# Fitting a nanobody to an acidic helix and its neighbouring strand

How do you bind a surface that mixes oily side chains with negative charge? Burying the first is favourable, but burying the second is costly unless new partners replace the displaced water. This site on a group-specific protein from Terrilactibacillus poses that problem, with tyrosine and methionine among acidic residues on a helix and a strand alongside.

Target sequence: MIDPTMFDNLKVVLEGIIYDFEMDDRLTILDRTDSIDLAKLNKSYIIDFKRLRGKTSVTLSMTSDLHTLATELLEEDMTDLACQFQLTFHTPIKNPKTDCEALLFIINKHWRQFHPTITQRISYIYPGHHHYSNAIQLKFEDGLTEAEIDDLHSLMTIIVETLNSIDLIFK

Starting nanobody (VHH): DVQLQASGGGSVQAGGSLRLSCVASQNDVGNPSPGWYRQVPGSQRERVALIYKDRTKYAGSVEGRFTISRDNAKNSIYLQMNNLKPEDSAVYYCRADYNKMYWGQGTQVTVSS

Predicted structure:
């Protein structure tokens, strides 16, 4: 039996917090995938959730690639190795320019201290008009390591607060 | 892939009882948070009951009347529904969280006045 990896330890703690939030009615889980990509030998944990009555959802994604896994299993130096971590918020919008700027303000209010790379992707289903959606991606260059385990509960709190702030704009 | 087979639905008079069962194909990956949901046509699927570890959670409308349970040896999840009301009429779906989230095919519950 192989000892749990950094990815496995982070996943177990994060998942436990998410289920506790669901049991406390702070969120509802929409979908989840815990997988291994056999071609690339990546481990992935992906979970989608929203506030119980909210319109905004978020996709939380954590990935560990082959290099990181091999370094850990061979008991080599883990310096500078981390699990990849990103969030994507999904919300309907009406006026792309105005709404995207308001959303950027909210994201920065909650997340600027973590220095994410923020990308907004606006889409609509043709031939619809005025029914846009925004996928707001936050990428965290430093990722997650086991040093952040005690911070995961606060991270989840910030995510849920972000969902609430976005939902309140587009009432 | 995991297959979830839901059963135990049917028609019952108000005040009656039903027991729903959901059996998973053999899969050893876990299932940390089994649950039951329900849906009335034209509405979103709503949470009815969840288990996580030693905790259970119920929708307020069913608290005290419904009981969720599991039997890990049989890969089964149950919902005991007592004192049924017409507003409990819906298609009931089980949820299992293995390597991904799976849903049963649904079982109809109809409660007449």
């Amino acid at each position: 039996m192989i000892d749990p990896t950094m990815f496995d330890n982070l996943k177990v703690v994060l998942e436990g917090i998410i289920y506790d939030f669901e049991m406390d009615d702070r969120l509802t889980i929409l979908d989840r995938t815990d997988s291994i990509d056999l071609a690339k030998l990546n481990k992935s944990y992906i979970i989608d959730f929203k506030r119980l009555r909210g319109k905004t959802s978020v996709t939380l994604s954590m990935t560990s690639d082959l290099h990181t896994l091999a370094t850990e299993l061979l008991e080599e130096d883990m310096t500078d190795l981390a699990c990849q971590f990103q969030l994507t918020f999904h919300t309907p919008i009406k006026n792309p320019k105005t709404d995207c700027e308001a959303l950027l303000f909210i994201i920065n209010k909650h997340w600027r201290q973590f220095h994410p790379t923020i990308t907004q992707r606006i889409s609509y289903i043709y031939p619809g008009h005025h029914h846009y959606s925004n996928a707001i991606q936050l990428k965290f260059e430093d990722g997650l390591t086991e040093a952040e385990i005690d911070d995961l509960h606060s991270l989840m709190t910030i995510i849920v607060e972000t969902l609430n702030s976005i939902d309140l704009i587009f009432k | 892939d995991v297959q979830l087979q839901a059963s135990g639905g049917g028609s019952v008079q108000a005040g009656g009882s039903l027991r729903l069962s959901c059996v998973a194909s053999q899969n050893d990956v876990g299932n940390p948070s089994p649950g039951w949901y329900r849906q009335v046509p034209g509405s979103q699927r709503e949470r009815v009951a969840l288990i996580y570890k030693d905790r259970t959670k119920y929708a307020g409308s069913v608290e005290g009347r419904f009981t969720i349970s599991r039997d890990n040896a049989k890969n089964s999840i149950y919902l005991q529904m007592n004192n049924l009301k017409p507003e409990d009429s819906a298609v009931y779906y089980c949820r299992a969280d293995y390597n991904k989230m799976y849903w049963g095919q649904g079982t109809q519950v109809t409660v007449s006045s």

Residues are numbered sequentially along each chain, without an antibody numbering scheme. All structures and binding outcomes here come from computation rather than experiment. Each candidate makes substitutions in the running best, initially the starting nanobody, and is compared with it.

## 1. S33N/K57V

S33N/K57V brings a large predicted loss. In the starting binder, S33 in CDR1 rests against target Y19, while K57 in CDR2 lies along target M23 and forms a salt bridge with D25. Valine cannot supply that charge, but the candidate has no reliable pose, and neither substitution can be blamed alone.

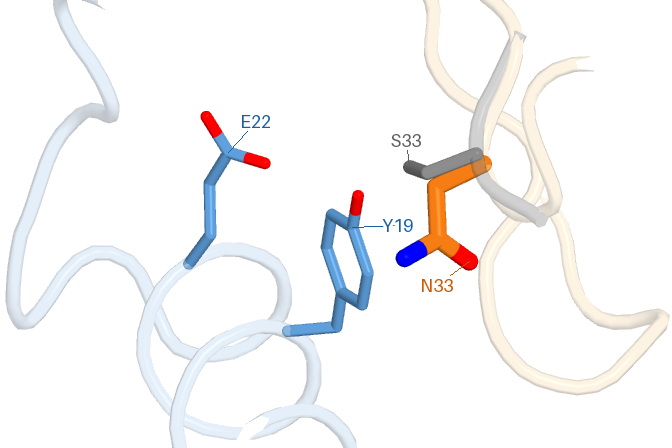
S33N overlaid on the earlier pose near target Y19 and E22, with the old side chain gray, the new one orange and target residues blue. These views use one predicted model apiece and draw its polar contacts as dashes; a bond that most other predictions lack is treated as absent in the text.

## 2. L50H/K100A

With L50H/K100A, the modelled interface deteriorates. Histidine keeps the CDR2 leucine's contacts with target E22 and M23, and alanine gives up only a glancing CDR3 contact with target R32 and T33. However, the pose shifts, breaking the salt bridges from binder R47 to target D25 and from binder R95 to target E22. Those losses plausibly outweigh a new backbone hydrogen bond from binder G30.

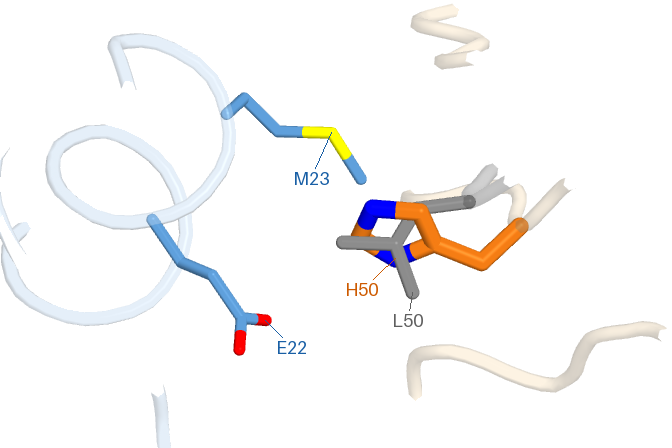
L50H beside target E22 and M23.

## 3. M101V

M101V ranks far worse. In CDR3, methionine stretches across target I29, L30 and D31, and its backbone pairs with that of R32. Valine loses I29 and moves its backbone hydrogen bond to D31. The short, branched side chain seems poorly suited to spanning this strand.

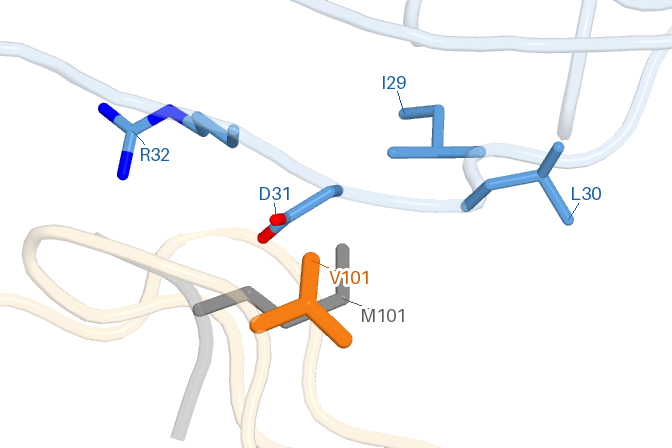
M101V with target I29, L30, D31 and R32.

## 4. D97Q

D97Q leaves the ranking essentially unchanged and is not kept. Both CDR3 side chains hydrogen-bond to target Y19, and glutamine trades aspartate's contacts with target R32 for packing against the tyrosine. Negative charge appears dispensable here.

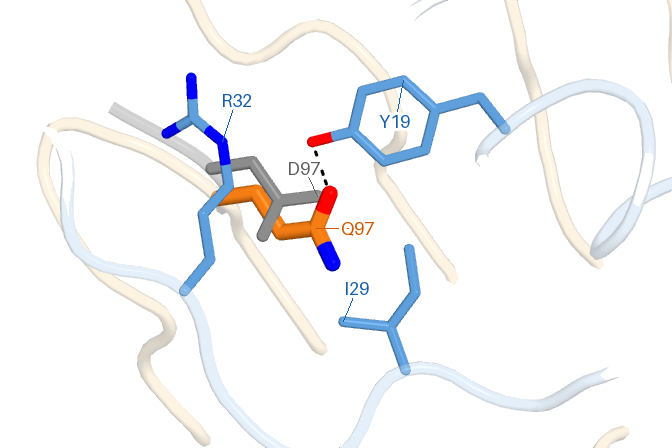
D97Q among target Y19, I29 and R32.

## 5. P32E/Y52T

P32E/Y52T underperforms badly in silico. Binder P32 in CDR1 and Y52 in CDR2 both lean on target Y19, and Y52 also covers M23. No dependable pose emerges. Removing an aromatic ring and adding an acid near an acidic helix could each contribute.

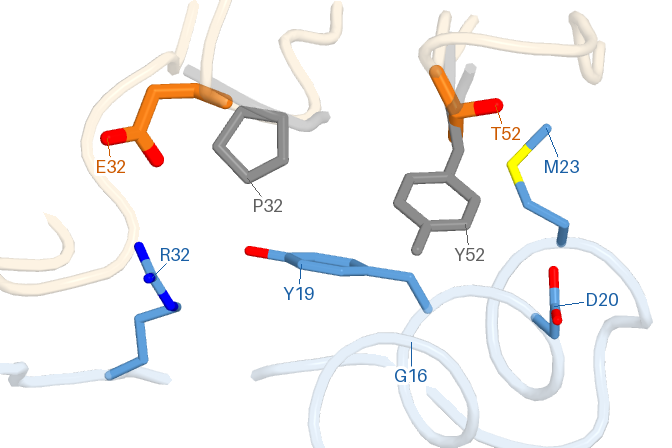
P32E and Y52T overlaid on the earlier pose, with target G16, Y19, D20, M23 and R32.

## 6. K57H/D97S

K57H/D97S is predicted to impair binding severely, and its placement is uncertain. Mostly uncharged histidine is a poor stand-in for the lysine that pairs with target D25, while serine may be too short to reach target Y19 as aspartate does. Their effects cannot be separated.

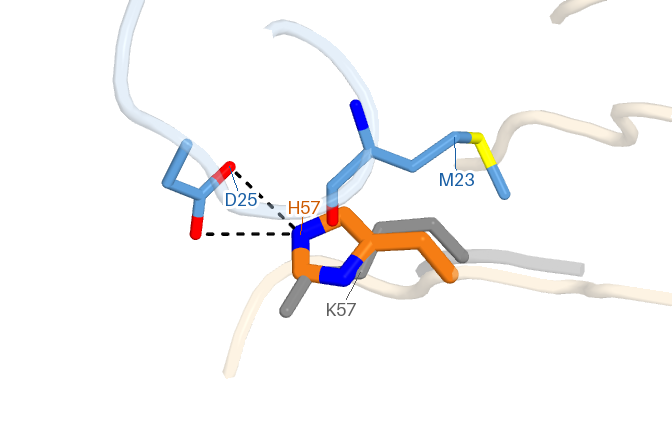
K57H near target M23 and D25.

## 7. Y98G

Y98G ranks about level with the running best, which stays in place. This CDR3 position hydrogen-bonds to target R32 through its backbone, and glycine does the same. The ring apparently adds little.

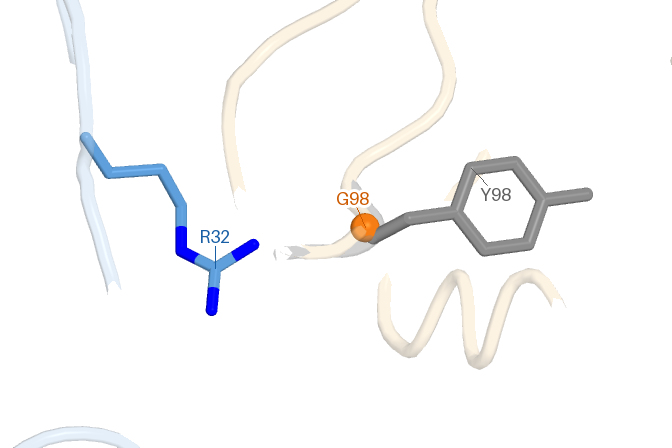
Y98G beside target R32.

## 8. R95N

R95N produces a large predicted loss. The CDR3 arginine forms a salt bridge with target E22, whereas the shorter, neutral asparagine holds no lasting contact. Hydrogen bonds also vanish from binder R47 to target E22, D97 to Y19 and N99 to D34, suggesting that the arginine steadies the wider interface.

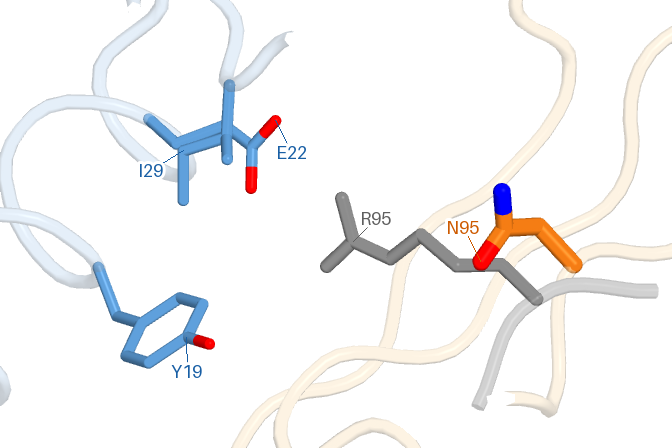
R95N with target Y19, E22 and I29.

## 9. Y98W/N99S/K100R

Y98W/N99S/K100R ranks much worse. Beforehand, binder Y98 and N99 use their backbones to bond with target R32 and D34, and K100 only grazes the strand. The new side chains might distort CDR3, but without a trustworthy pose the contacts offer no explanation.

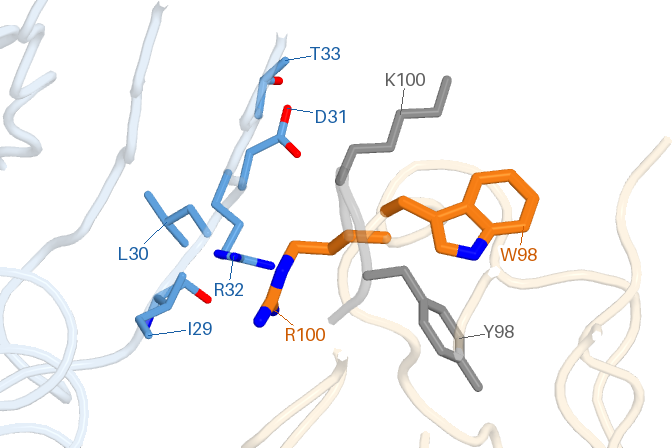
Y98W and K100R overlaid on the earlier pose, along target I29, L30, D31, R32 and T33.

## 10. S33P

S33P underperforms in silico. Proline keeps serine's contact with target Y19 and adds M23, yet binder D97 loses its hydrogen bond to Y19 and binder Y98 its bond to target R32. The rigid ring in CDR1 may disturb how the neighbouring loop sits.

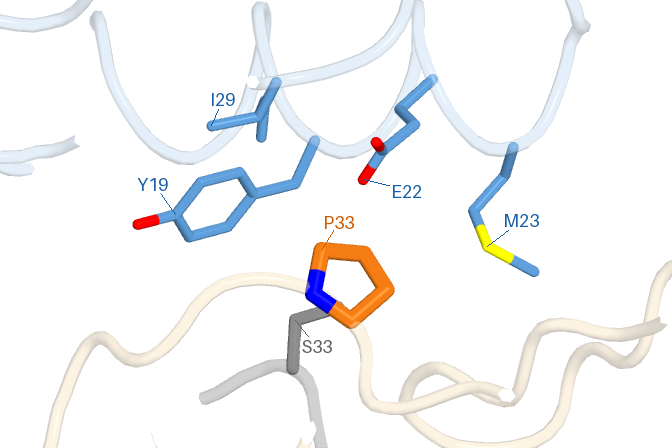
S33P among target Y19, E22, M23 and I29.

## 11. Y52P

Y52P makes the modelled interface deteriorate sharply, leaving no convincing pose. Proline cannot reproduce tyrosine's broad cover over target Y19 and M23. It also restricts the backbone, so altered CDR2 shape could matter as well.

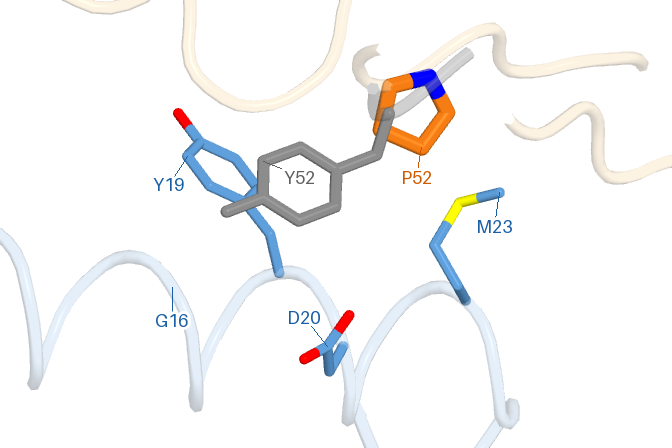
Y52P overlaid on the earlier pose, with target G16, Y19, D20 and M23.

## 12. I51L/R95S/D97T

I51L/R95S/D97T gives a large predicted loss and an unresolved pose. Binder I51 in CDR2 only brushes target M23, but R95 pairs with target E22 and D97 bonds to Y19. Given candidate 8, removing the arginine is a likely contributor, though it is not isolated here.

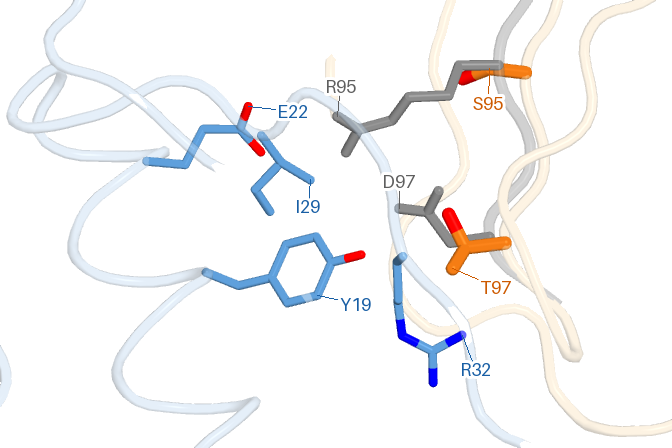
R95S and D97T with target Y19, E22, I29 and R32.

## 13. P32Q/R55K

P32Q/R55K is predicted to improve binding and becomes the running best. Glutamine replaces proline's packing against target Y19 with a hydrogen bond. In CDR2, lysine gives up arginine's salt bridges to target D20 and D24 and merely skims M23. Meanwhile, binder framework residues Y37 and Q44 gain hydrogen bonds, Y37 to target E22 and Q44 to K50 and G54. The added polar contacts may explain the gain, but neither substitution earns sole credit.

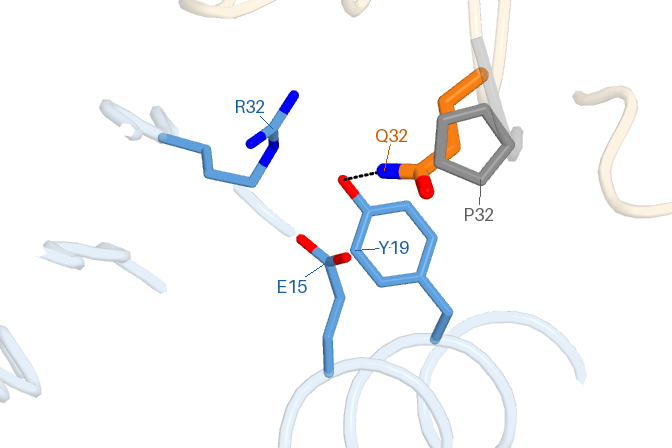
P32Q near target E15, Y19 and R32.

## 14. L50N

L50N outperforms the running best in silico and is carried forward. Asparagine keeps leucine's contact with target M23 but leaves E22. Binder Y52 now reaches target G16, K55 pairs with D20, and K57 bonds to the M23 backbone, although the new Y37 and Q44 bonds disappear. A compact polar side chain may let CDR2 settle better against the helix.

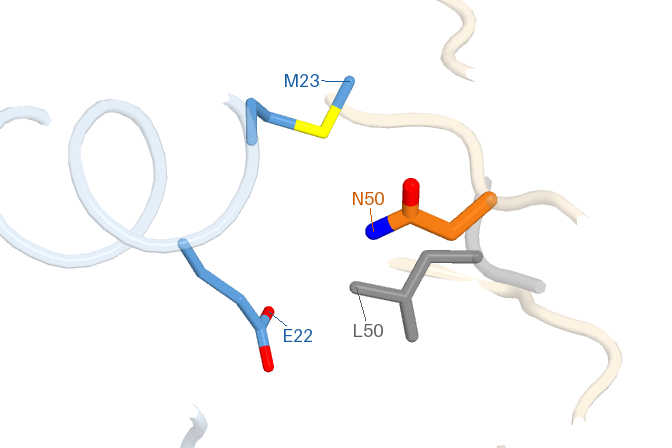
L50N beside target E22 and M23.

## 15. K55R/Y98R

K55R/Y98R ranks far worse, with no credible placement. Binder K55 had paired with target D20, and Y98 had bonded through its backbone to target R32. Arginine at 55 already makes that pairing in the starting design, so suspicion leans toward Y98R, which may put repelling charge near R32.

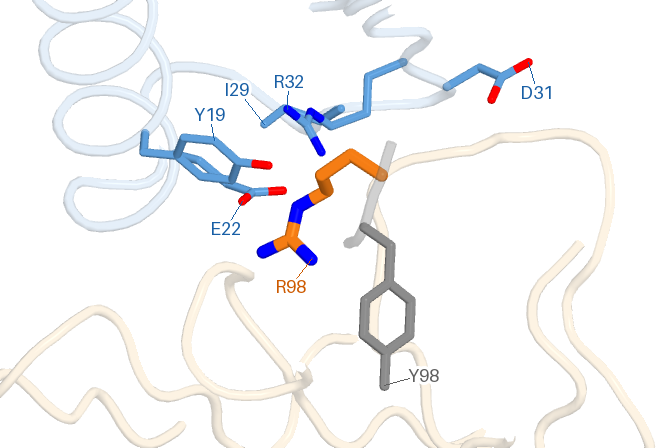
Y98R overlaid on the earlier pose, with target Y19, E22, I29, D31 and R32.

## 16. G30F/S33Y/K55R

With G30F/S33Y/K55R, the modelled interface improves, and all three substitutions are kept. Where serine met only target Y19, tyrosine lies against Y19, E22 and M23 and hydrogen-bonds to E22. Binder R55 retains the salt bridge to target D20, while CDR1 position 30 has no persistent contact before or after. Binder Y37 and Q44 regain their bonds to target E22 and K50. Tyrosine's ring and hydroxyl suit this mixed patch and offer the likeliest explanation, though S33Y is not tested alone.

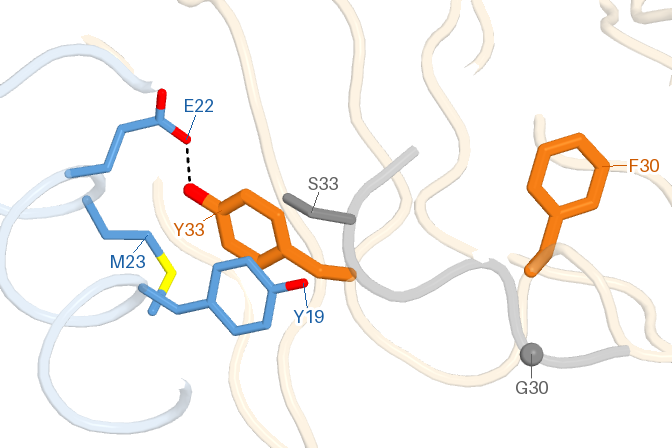
G30F and S33Y with target Y19, E22 and M23.

## 17. N50Q/R55N/Y98F

N50Q/R55N/Y98F is predicted to impair binding substantially. Glutamine makes only fleeting helix contacts where asparagine sat against target M23, and N55 loses the salt bridge to target D20. F98 preserves its backbone bond to target R32. Hydrogen bonds from binder Q32 to target E15 and from binder Y33 to target E22 also go, so the CDR2 substitutions may unsettle CDR1.

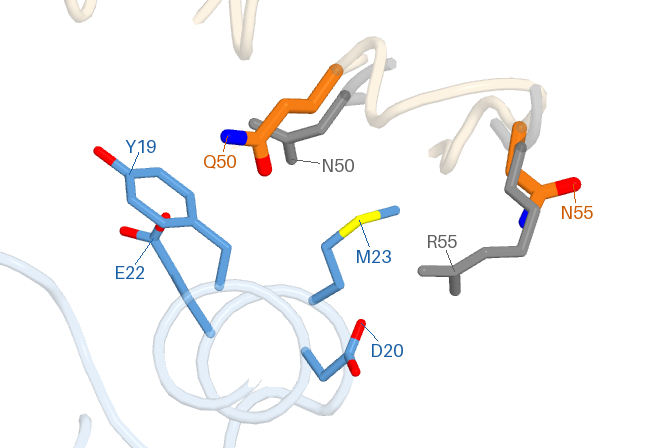
N50Q and R55N among target Y19, D20, E22 and M23.

## 18. Y52F/R55E/R95G

Y52F/R55E/R95G brings a steep predicted loss and no well-defined pose. Phenylalanine keeps the ring that covered target G16, Y19 and M23. However, glutamate reverses the charge facing target D20, and glycine removes the side chain that met E22 and I29. The charge changes are the likelier causes.

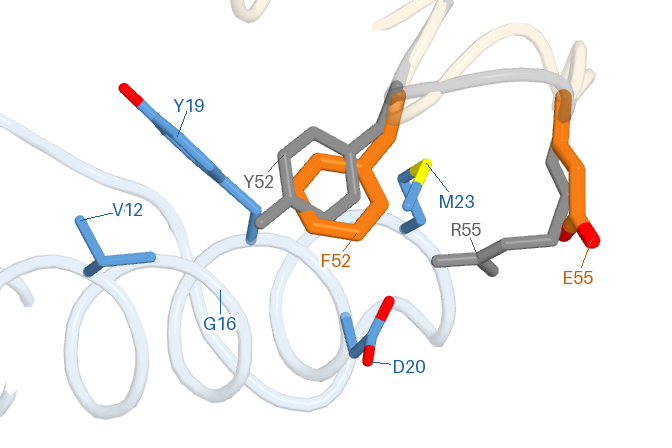
Y52F and R55E overlaid on the earlier pose, with target V12, G16, Y19, D20 and M23.

## What this target wants

The overall best is candidate 16, which carries G30F/P32Q/S33Y/L50N, with position 55 back to arginine. It ranks far better than the start, and its interface is confidently predicted.

Final sequence: DVQLQASGGGSVQAGGSLRLSCVASQNDVFNQYPGWYRQVPGSQRERVANIYKDRTKYAGSVEGRFTISRDNAKNSIYLQMNNLKPEDSAVYYCRADYNKMYWGQGTQVTVSS

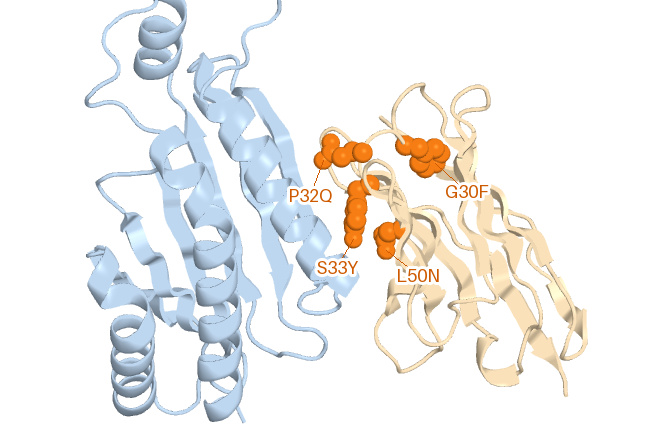
The final complex, with the target pale blue, the binder pale orange and side chains that differ from the start as orange spheres.

The predictions favor covering target Y19 and M23 with tyrosines at binder positions 33 and 52, with a compact asparagine at 50. Hydrogen-bonding side chains at binder 32 and 97 suit the hydroxyl of Y19.

They also favor positive partners for the surrounding acids. Binder R95 pairs with target E22, R55 with D20, K57 with D24, and framework R47 with D25. R95 has the most direct support, while R47 is never varied.

Along the target strand, the models prefer the long M101 across I29 to D31, with backbone hydrogen bonds from binder 98 and 99 to target R32 and D34. Position 98 needs no ring.

The changes to avoid, on these predictions, are proline at 33 or 52, valine at 101 and loss of the arginine at 95. Removing positive charge at 55 or 57 also looks risky, although that evidence comes only from combined substitutions.